# Two helices against a nonpolar groove lined with arginines

## The site and the starting design

The target, a primase/polymerase bifunctional N-terminal domain-containing protein from Actinomycetes, poses a mixed chemical problem. Its helices offer a nonpolar surface built from A98, L99, M102, C106, A203, L204, A207 and F208. Around that surface sit charged groups: R103, R175 and R218, with D210 in a nearby loop. A binder must bury greasy side chains without leaving these charges poorly matched.

Target sequence: MRWPQAPFGRVLSRRRLRLAAQRYADHGWAVTPGGFFNGRRMACDRPDCLATSCHPLLDDWELRSSTATAQLDDWWSERPHAVLLPAGRAFDAIEVPALLGMRAVCGPPTGPGRATSAGRVRGPVAVTAAGRWTFLMRSGGTLASELDHRVDIVRHSLGSWIPAPPTVLPEGPVRWQVSPQQVDWRLPDPEELQLALVRALVALDAAFLDLPVNARRRLAPPMLTRPVGLKPTPTLRRAV

Starting binder sequence: NYTEEEYERLLEQAQELMREMERFQRNNPNLTPEDKEEFMKLWEEFEELARQLAEIYRESQRRRR

This is the structural model for those sequences.
Amino acid sequence: MRWPQAPFGRVLSRRRLRLAAQRYADHGWAVTPGGFFNGRRMACDRPDCLATSCHPLLDDWELRSSTATAQLDDWWSERPHAVLLPAGRAFDAIEVPALLGMRAVCGPPTGPGRATSAGRVRGPVAVTAAGRWTFLMRSGGTLASELDHRVDIVRHSLGSWIPAPPTVLPEGPVRWQVSPQQVDWRLPDPEELQLALVRALVALDAAFLDLPVNARRRLAPPMLTRPVGLKPTPTLRRAV
Amino acid sequence: NYTEEEYERLLEQAQELMREMERFQRNNPNLTPEDKEEFMKLWEEFEELARQLAEIYRESQRRRR
């Protein structure tokens, strides 16, 4: 898939965002508008908002998310708002650093000729320009302990959201590494996805655990990227 | 001195390989099967370097008793 690097018209950018939002909605993924990238930062209209990163536009954004065409047409009628996908209903997601995501997607399949194989990623994968990889899955379950112990791995469920292509963030466009269309909009079981991610994590850790501590220090973990649009609530967490 | 020099060279190679893998993910947004194979070659090279570093370290500890 090739996207224009720098779309020039606001009308063309807004139309692409609206069409993408409609496609997500057509498949049961509610959407909510975020602020819009104004060339320097994500902007919003809330008078007390100091956020400079991607965030939902609307108060009560989770309750006000929608799949209705008329609502989407209204939200994208004037500005190229970020397309945000609330998590926790149609999908959950696991966000990981780039090296782990690459290893999970590139890792060897289980044996030849298999229709399914352990360790293979089977669902949509979104990637930000900052190198955060977000793997979509069916809702439910909890994060496996191996993943939950990592500070750079984030589970998105109720109260969270993810930015979706073709949203442009200050650091660059969000893209699908594996698009929903490529997988016919199917979402893997949470346990299957987590098995794939844990296997990739084990491979990464094994390479590092053999090293002396001074070598591990020199090789440093992948650079942490700031979660985009994360704004905690008193009872719910919001997604990057 | 030989073991320490070899250790430092291999460690520098491992650092460069980590940077190369990071560049690879940025430079190849649409991973073809060939791209996935190339990434796995880089990964396997990293694993081999890590194994060699561990061996050199263990050998140096045996000599110190």

The starting minibinder has 65 residues, so any residue numbered above 65 belongs to the target. Its helix 1 places L11, M18 and F24 on the nonpolar surface, and E8 in a salt bridge with R218. A loop containing P29 runs beside R175 and Q177. Helix 2 adds F39, M40, W43 and F46. All structures and outcomes described here were computed; no binding was measured. Each variant was compared with the template, meaning the best-ranked design up to that point.

## The loop and the inner face of helix 2

The variant P29D/K36M was predicted to bind far worse than the template, which was kept. In the template, P29 in the loop packed on R175 and made backbone hydrogen bonds to R175 and Q177. D29 made only slight contact with P173 and R175. On helix 2, M36 still packed on C106, as K36 had, and L31 gained contact with W133. The lost loop contacts probably contributed, but the two changes were not separated.

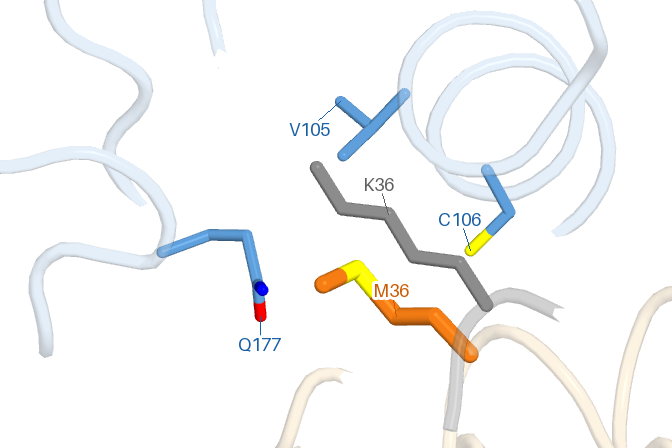
K36M in close-up, with the old side chain in gray, the new one in orange and the target's V105, C106 and Q177 in blue. In every panel, a dashed line is a polar contact in that particular model; only those that persist from model to model count as bonds in the text.

W43H, a change in the middle of helix 2, ranked lower than the template, so W43 stayed. The tryptophan had packed on L99, R103, A203 and L204; H43 reached only R103 and L204. Histidine is smaller and more polar, and it probably filled this largely nonpolar pocket less well.

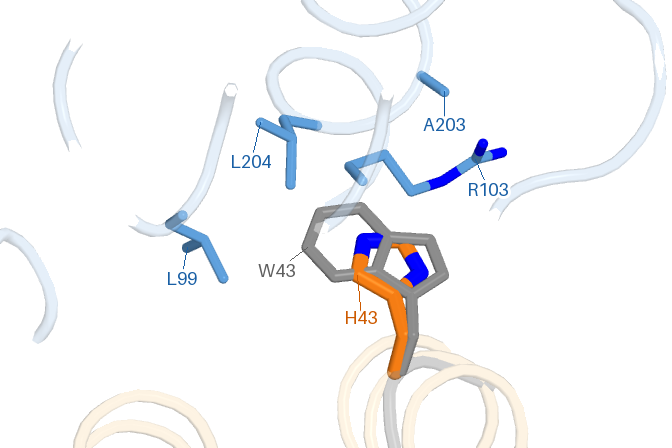
W43H beside the target's L99, R103, A203 and L204.

For N30F/E47V, predicted affinity decreased, and the template was unchanged. N30, in the loop, had only grazed Q177. F30 spread light contact over R175, W176, Q177 and Q182 without settling firmly on any of them. On helix 2, position 47 went from grazing A203 to grazing A207. The neighboring P29 also lost its backbone hydrogen bond to Q177, a plausible cost, though the pair does not show which change caused it.

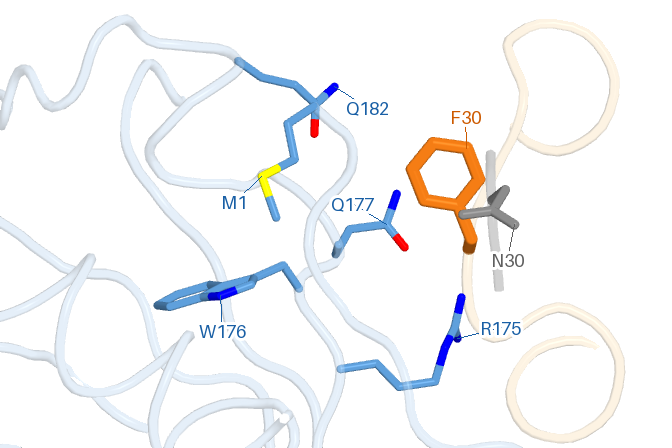
N30F beside the target's M1, R175, W176, Q177 and Q182.

N30S/A50Q was also predicted to bind worse, and neither change was carried forward. S30 kept the same light touch on Q177 as N30. On helix 2, A50 had only brushed A207 and L211, whereas Q50 packed on both. The contacts therefore do not explain the decline.

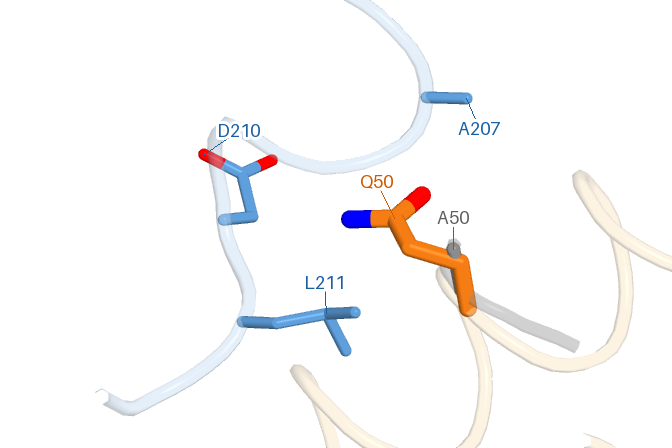
A50Q beside the target's A207, D210 and L211.

## Helix 1, from M102 to R218

F24Y, near the end of helix 1, ranked lower than the template, and F24 was retained. The phenylalanine had packed on M102, while Y24 made only marginal contact with it. The two rings are similar in size, so the added polar hydroxyl may be what suited this nonpolar neighbor poorly.

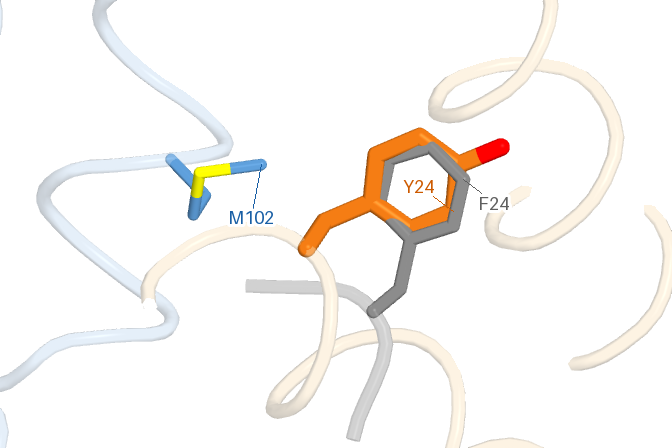
F24Y beside the target's M102.

With M21Q, predicted affinity dropped sharply, and the template again stood. M21 lies on helix 1 near L99, and both the methionine and the glutamine touched that leucine only lightly. Exchanging a nonpolar side chain for a polar one beside leucine is a likely part of the cost, but the contacts alone do not account for so large a drop.

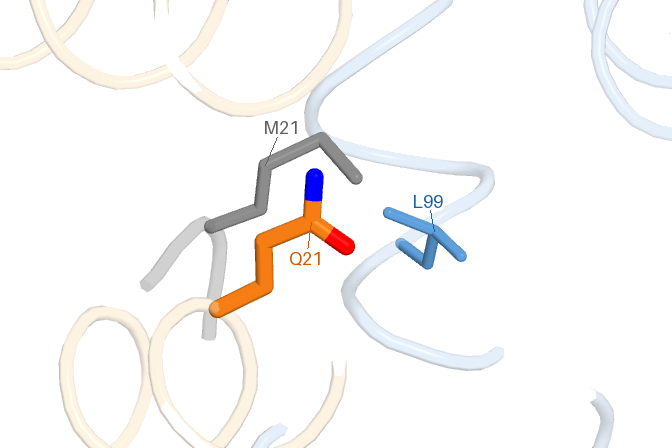
M21Q beside the target's L99.

Q15A/E44Y was predicted to bind better than the template, and both changes were carried forward. On helix 1, Q15 had used its side chain to hydrogen-bond to R218, including that residue's backbone, and had packed on R218 and L219. A15 merely grazed L219. Position 44, on helix 2, had no steady target contact before or after. Elsewhere, E12 gained a salt bridge with R218, M18 packed on P221, and Q25 hydrogen-bonded to W133. The new pairing of opposite charges may have compensated for the lost glutamine bonds. How much each change contributed remains unknown.

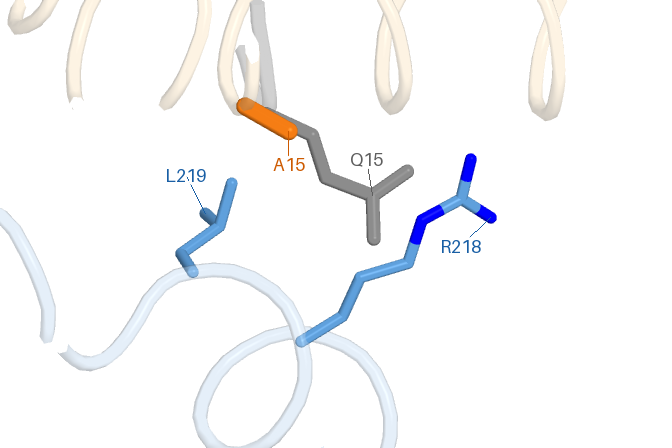
Q15A beside the target's R218 and L219.

## The loop again, and the outer half of helix 2

P29G ranked lower than the new template, so P29 remained. In the loop, P29 had packed on R175 and made a backbone hydrogen bond to Q177; G29 only skimmed the two. M18 also lost P221, while F39 gained packing on R103. Glycine has no side chain to pack with, which probably explains part of the decline.

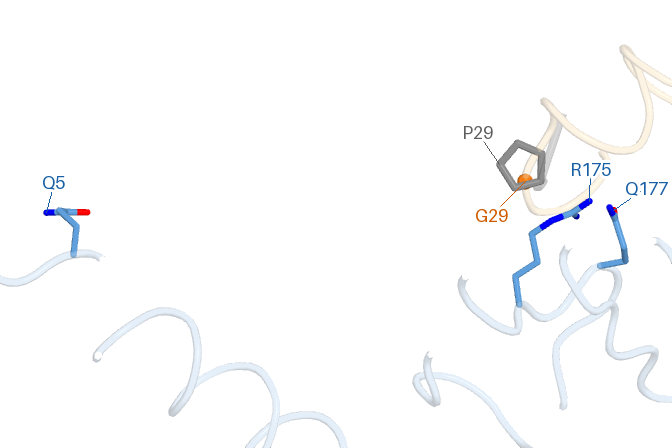
P29G beside the target's Q5, R175 and Q177.

L53K, toward the end of helix 2, was predicted to bind worse and was not kept. L53 had only brushed L211, whereas K53 packed on A207. The surrounding contacts shifted in both directions: L11 gained L211 but lost R218, E22 gained L99 as M21 lost it, F39 gained R103, and Q25 lost its hydrogen bond to W133. A positive charge beside nonpolar A207 is a possible reason, though this mixed pattern does not establish it.

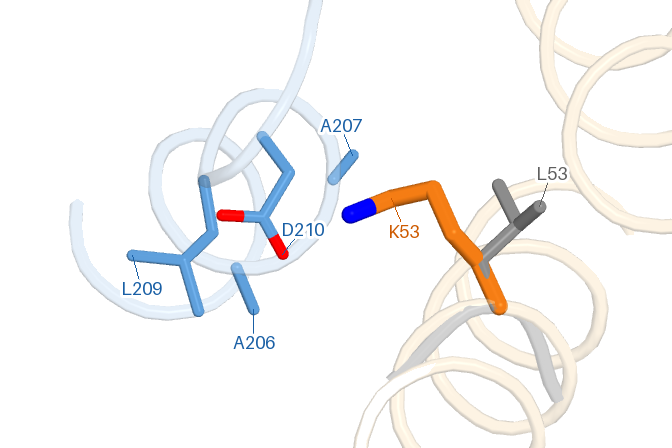
L53K, with the old binder laid onto the new pose, beside the target's A206, A207, L209 and D210.

F46W, also on helix 2, brought a decrease in predicted affinity, and the template kept its phenylalanine. F46 had packed on A207, F208 and L219. W46 held the first two but lost L219, and M18 lost P221. Both residues are aromatic, so the larger tryptophan may simply have fitted this space less well.

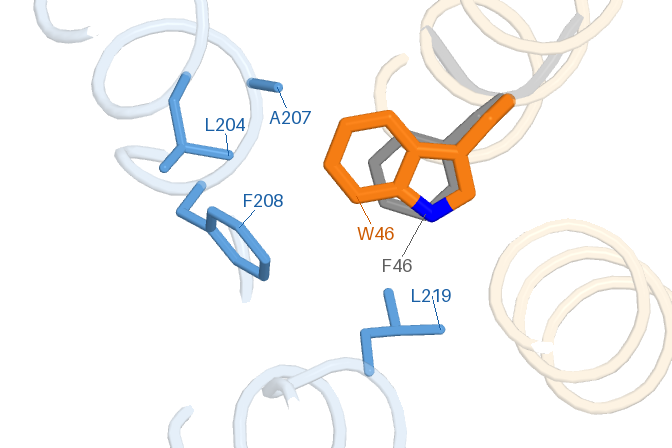
F46W beside the target's L204, A207, F208 and L219.

## The nonpolar core between the helices

L11N/M40G was predicted to bind far worse, leaving the template in place. L11, on helix 1, had packed on A215, R218 and L219; M40, on helix 2, had packed on R103, C106 and G107. The variant could not be placed reliably on the target, so its new contacts cannot be read. Both changes removed nonpolar bulk, which probably weakened the core, but their effects cannot be divided.

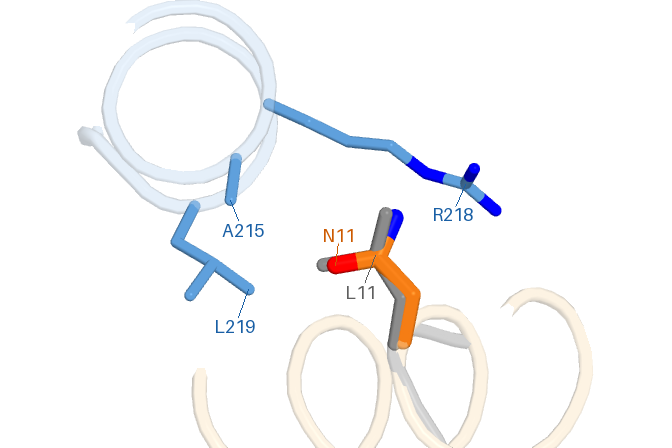
L11N, with the variant laid onto the earlier design's pose, beside the target's A215, R218 and L219.

W43V returned to the middle of helix 2 and ranked far below the template, which still carried W43. The tryptophan now packed on L99, R103, A203, L204 and A207; V43 kept only R103. E47 gained a salt bridge with R103, but F39 lost L99, F46 lost A207, and Q25 lost its hydrogen bond to W133. As with histidine, the smaller side chain probably left much of the pocket unfilled.

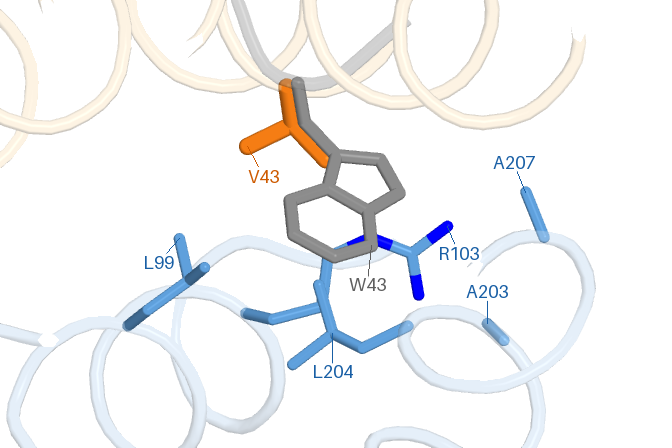
W43V beside the target's L99, R103, A203, L204 and A207.

For Q25T, on helix 1, predicted affinity increased, and the change entered the template. Q25 had packed on A98 and M102, hydrogen-bonded to W133 and R175, and made a backbone hydrogen bond to R175. T25 kept the packing and the backbone bond but gave up the other hydrogen bonds. F39 also gained packing on R103. A shorter side chain may suit this spot better, since the nonpolar contacts survived without glutamine's extra length.

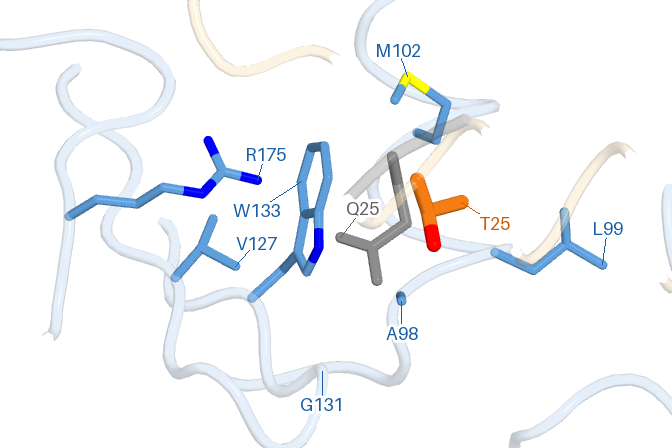
Q25T beside the target's A98, L99, M102, V127, G131, W133 and R175.

## The loop backbone and the helix edges

N28P, in the loop, was predicted to bind worse than the updated template and was set aside. N28 had made a backbone hydrogen bond to Q177. P28 lost it, touching V127, W133, R175 and Q177 only faintly. The disturbance extended to neighbors: T25 lost its backbone bond to R175, P29 its packing on R175, and M40 its contact with G107. Loss of the loop's backbone bonding is the likeliest reason.

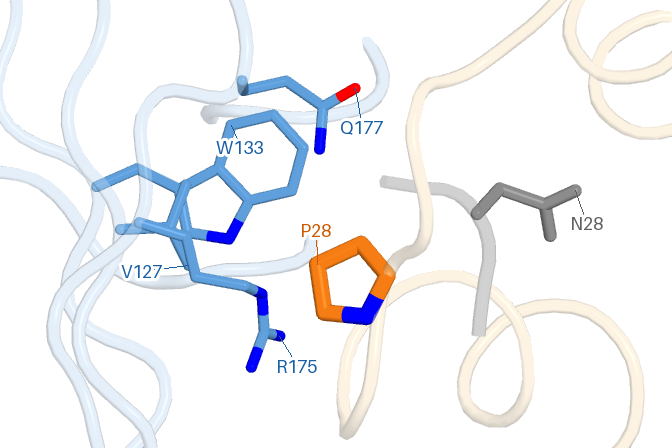
N28P beside the target's V127, W133, R175 and Q177.

P33D/L53A ranked about level with the template, which was left unchanged. Position 33, at the start of helix 2, had no steady target contact with either residue. L53 had brushed L211 and L219, and A53 still brushed L211. L11 lost L219, M18 lost F208, and P29 lost R175. The contacts do not show why these losses carried no clear predicted penalty.

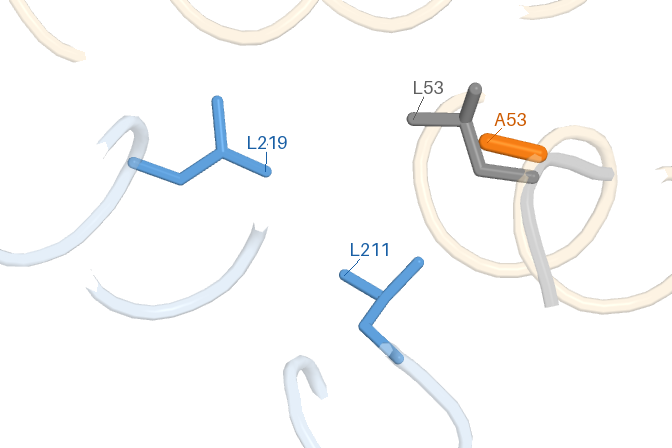
L53A beside the target's L211 and L219.

M21Y/E47R was predicted to bind far worse, and the template was retained. Y21, on helix 1, still packed on L99, as M21 had. On helix 2, E47 had only grazed A203 and A207, whereas R47 packed on A207 and formed a salt bridge with D210. Y7 gained packing and a hydrogen bond at N214, and M18 gained L219. Against this, E12 lost its salt bridge with R218, A14 lost L219, and M18 lost L99. Losing the E12 charge pair may have mattered, but the two changes were not tested apart.

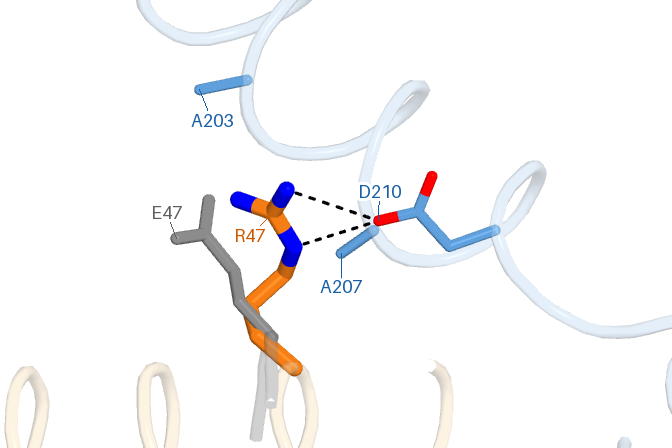
E47R beside the target's A203, A207 and D210.

With N28D/A54V, predicted affinity decreased, and the template stood. In the loop, N28's backbone hydrogen bond to Q177 disappeared, and D28 only grazed R175 and Q177. On helix 2, A54 had packed on D210; V54 kept that contact and added L211, which L53 also reached. The missing backbone bond is a plausible reason, since the helix 2 contacts grew, but the pair leaves this uncertain.

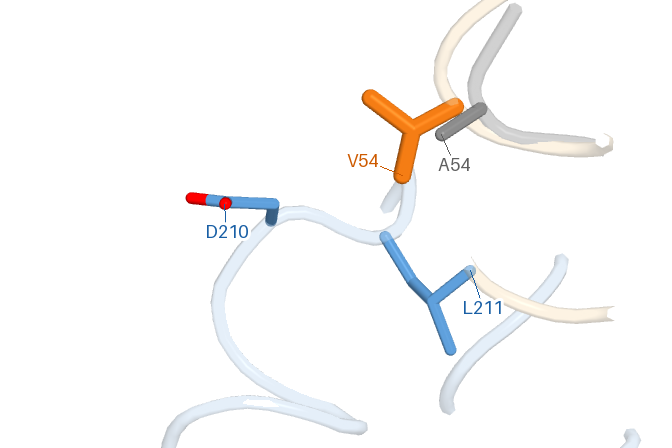
A54V beside the target's D210 and L211.

## The final complex

The best-ranked design combined Q15A, E44Y and Q25T, and was predicted to bind far better than the starting design.

Final binder sequence: NYTEEEYERLLEQAAELMREMERFTRNNPNLTPEDKEEFMKLWYEFEELARQLAEIYRESQRRRR

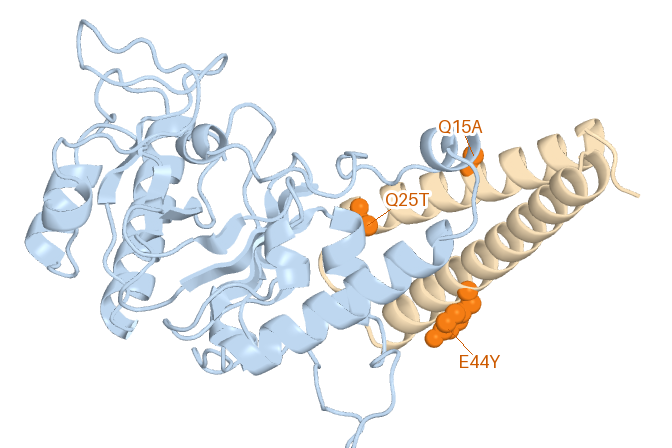
The whole final complex, with the target in pale blue, the binder in pale orange, and the side chains that differ from the start shown as orange spheres.

## What this target wants from a binder

The predictions favor a broad nonpolar core. W43 is its best-supported position: histidine and valine both ranked lower, in keeping with a need for a large aromatic side chain against L99, R103, A203 and L204. Aromatic character alone is not enough, however. Position 46 favored phenylalanine over tryptophan, and position 24 favored phenylalanine over tyrosine. M21 also appears worth keeping near L99: glutamine ranked far lower, while tyrosine was tried only alongside E47R. L11 and M40 make extensive nonpolar contacts, but they were changed only together, so their separate importance is unresolved.

Along R175 and Q177, the predictions favor keeping N28 and P29. Every variant that changed either residue ranked lower and lost backbone hydrogen bonding there, although two of them carried a second change. At position 25, the compact threonine was preferred to glutamine, despite making fewer hydrogen bonds.

Negative side chains suit the arginine at R218, where E8 and E12 both form salt bridges in the final model; neither was tested directly. R58 similarly pairs with D210. Alanine at position 15 was compatible with the E12 pairing, but its benefit cannot be separated from that of Y44.

The predictions advise against shrinking W43, adding polarity beside M102 or L99, and placing lysine at position 53. They also caution against counting contacts as proof of improvement: A50Q and E47R each gained contacts within variants that ranked lower.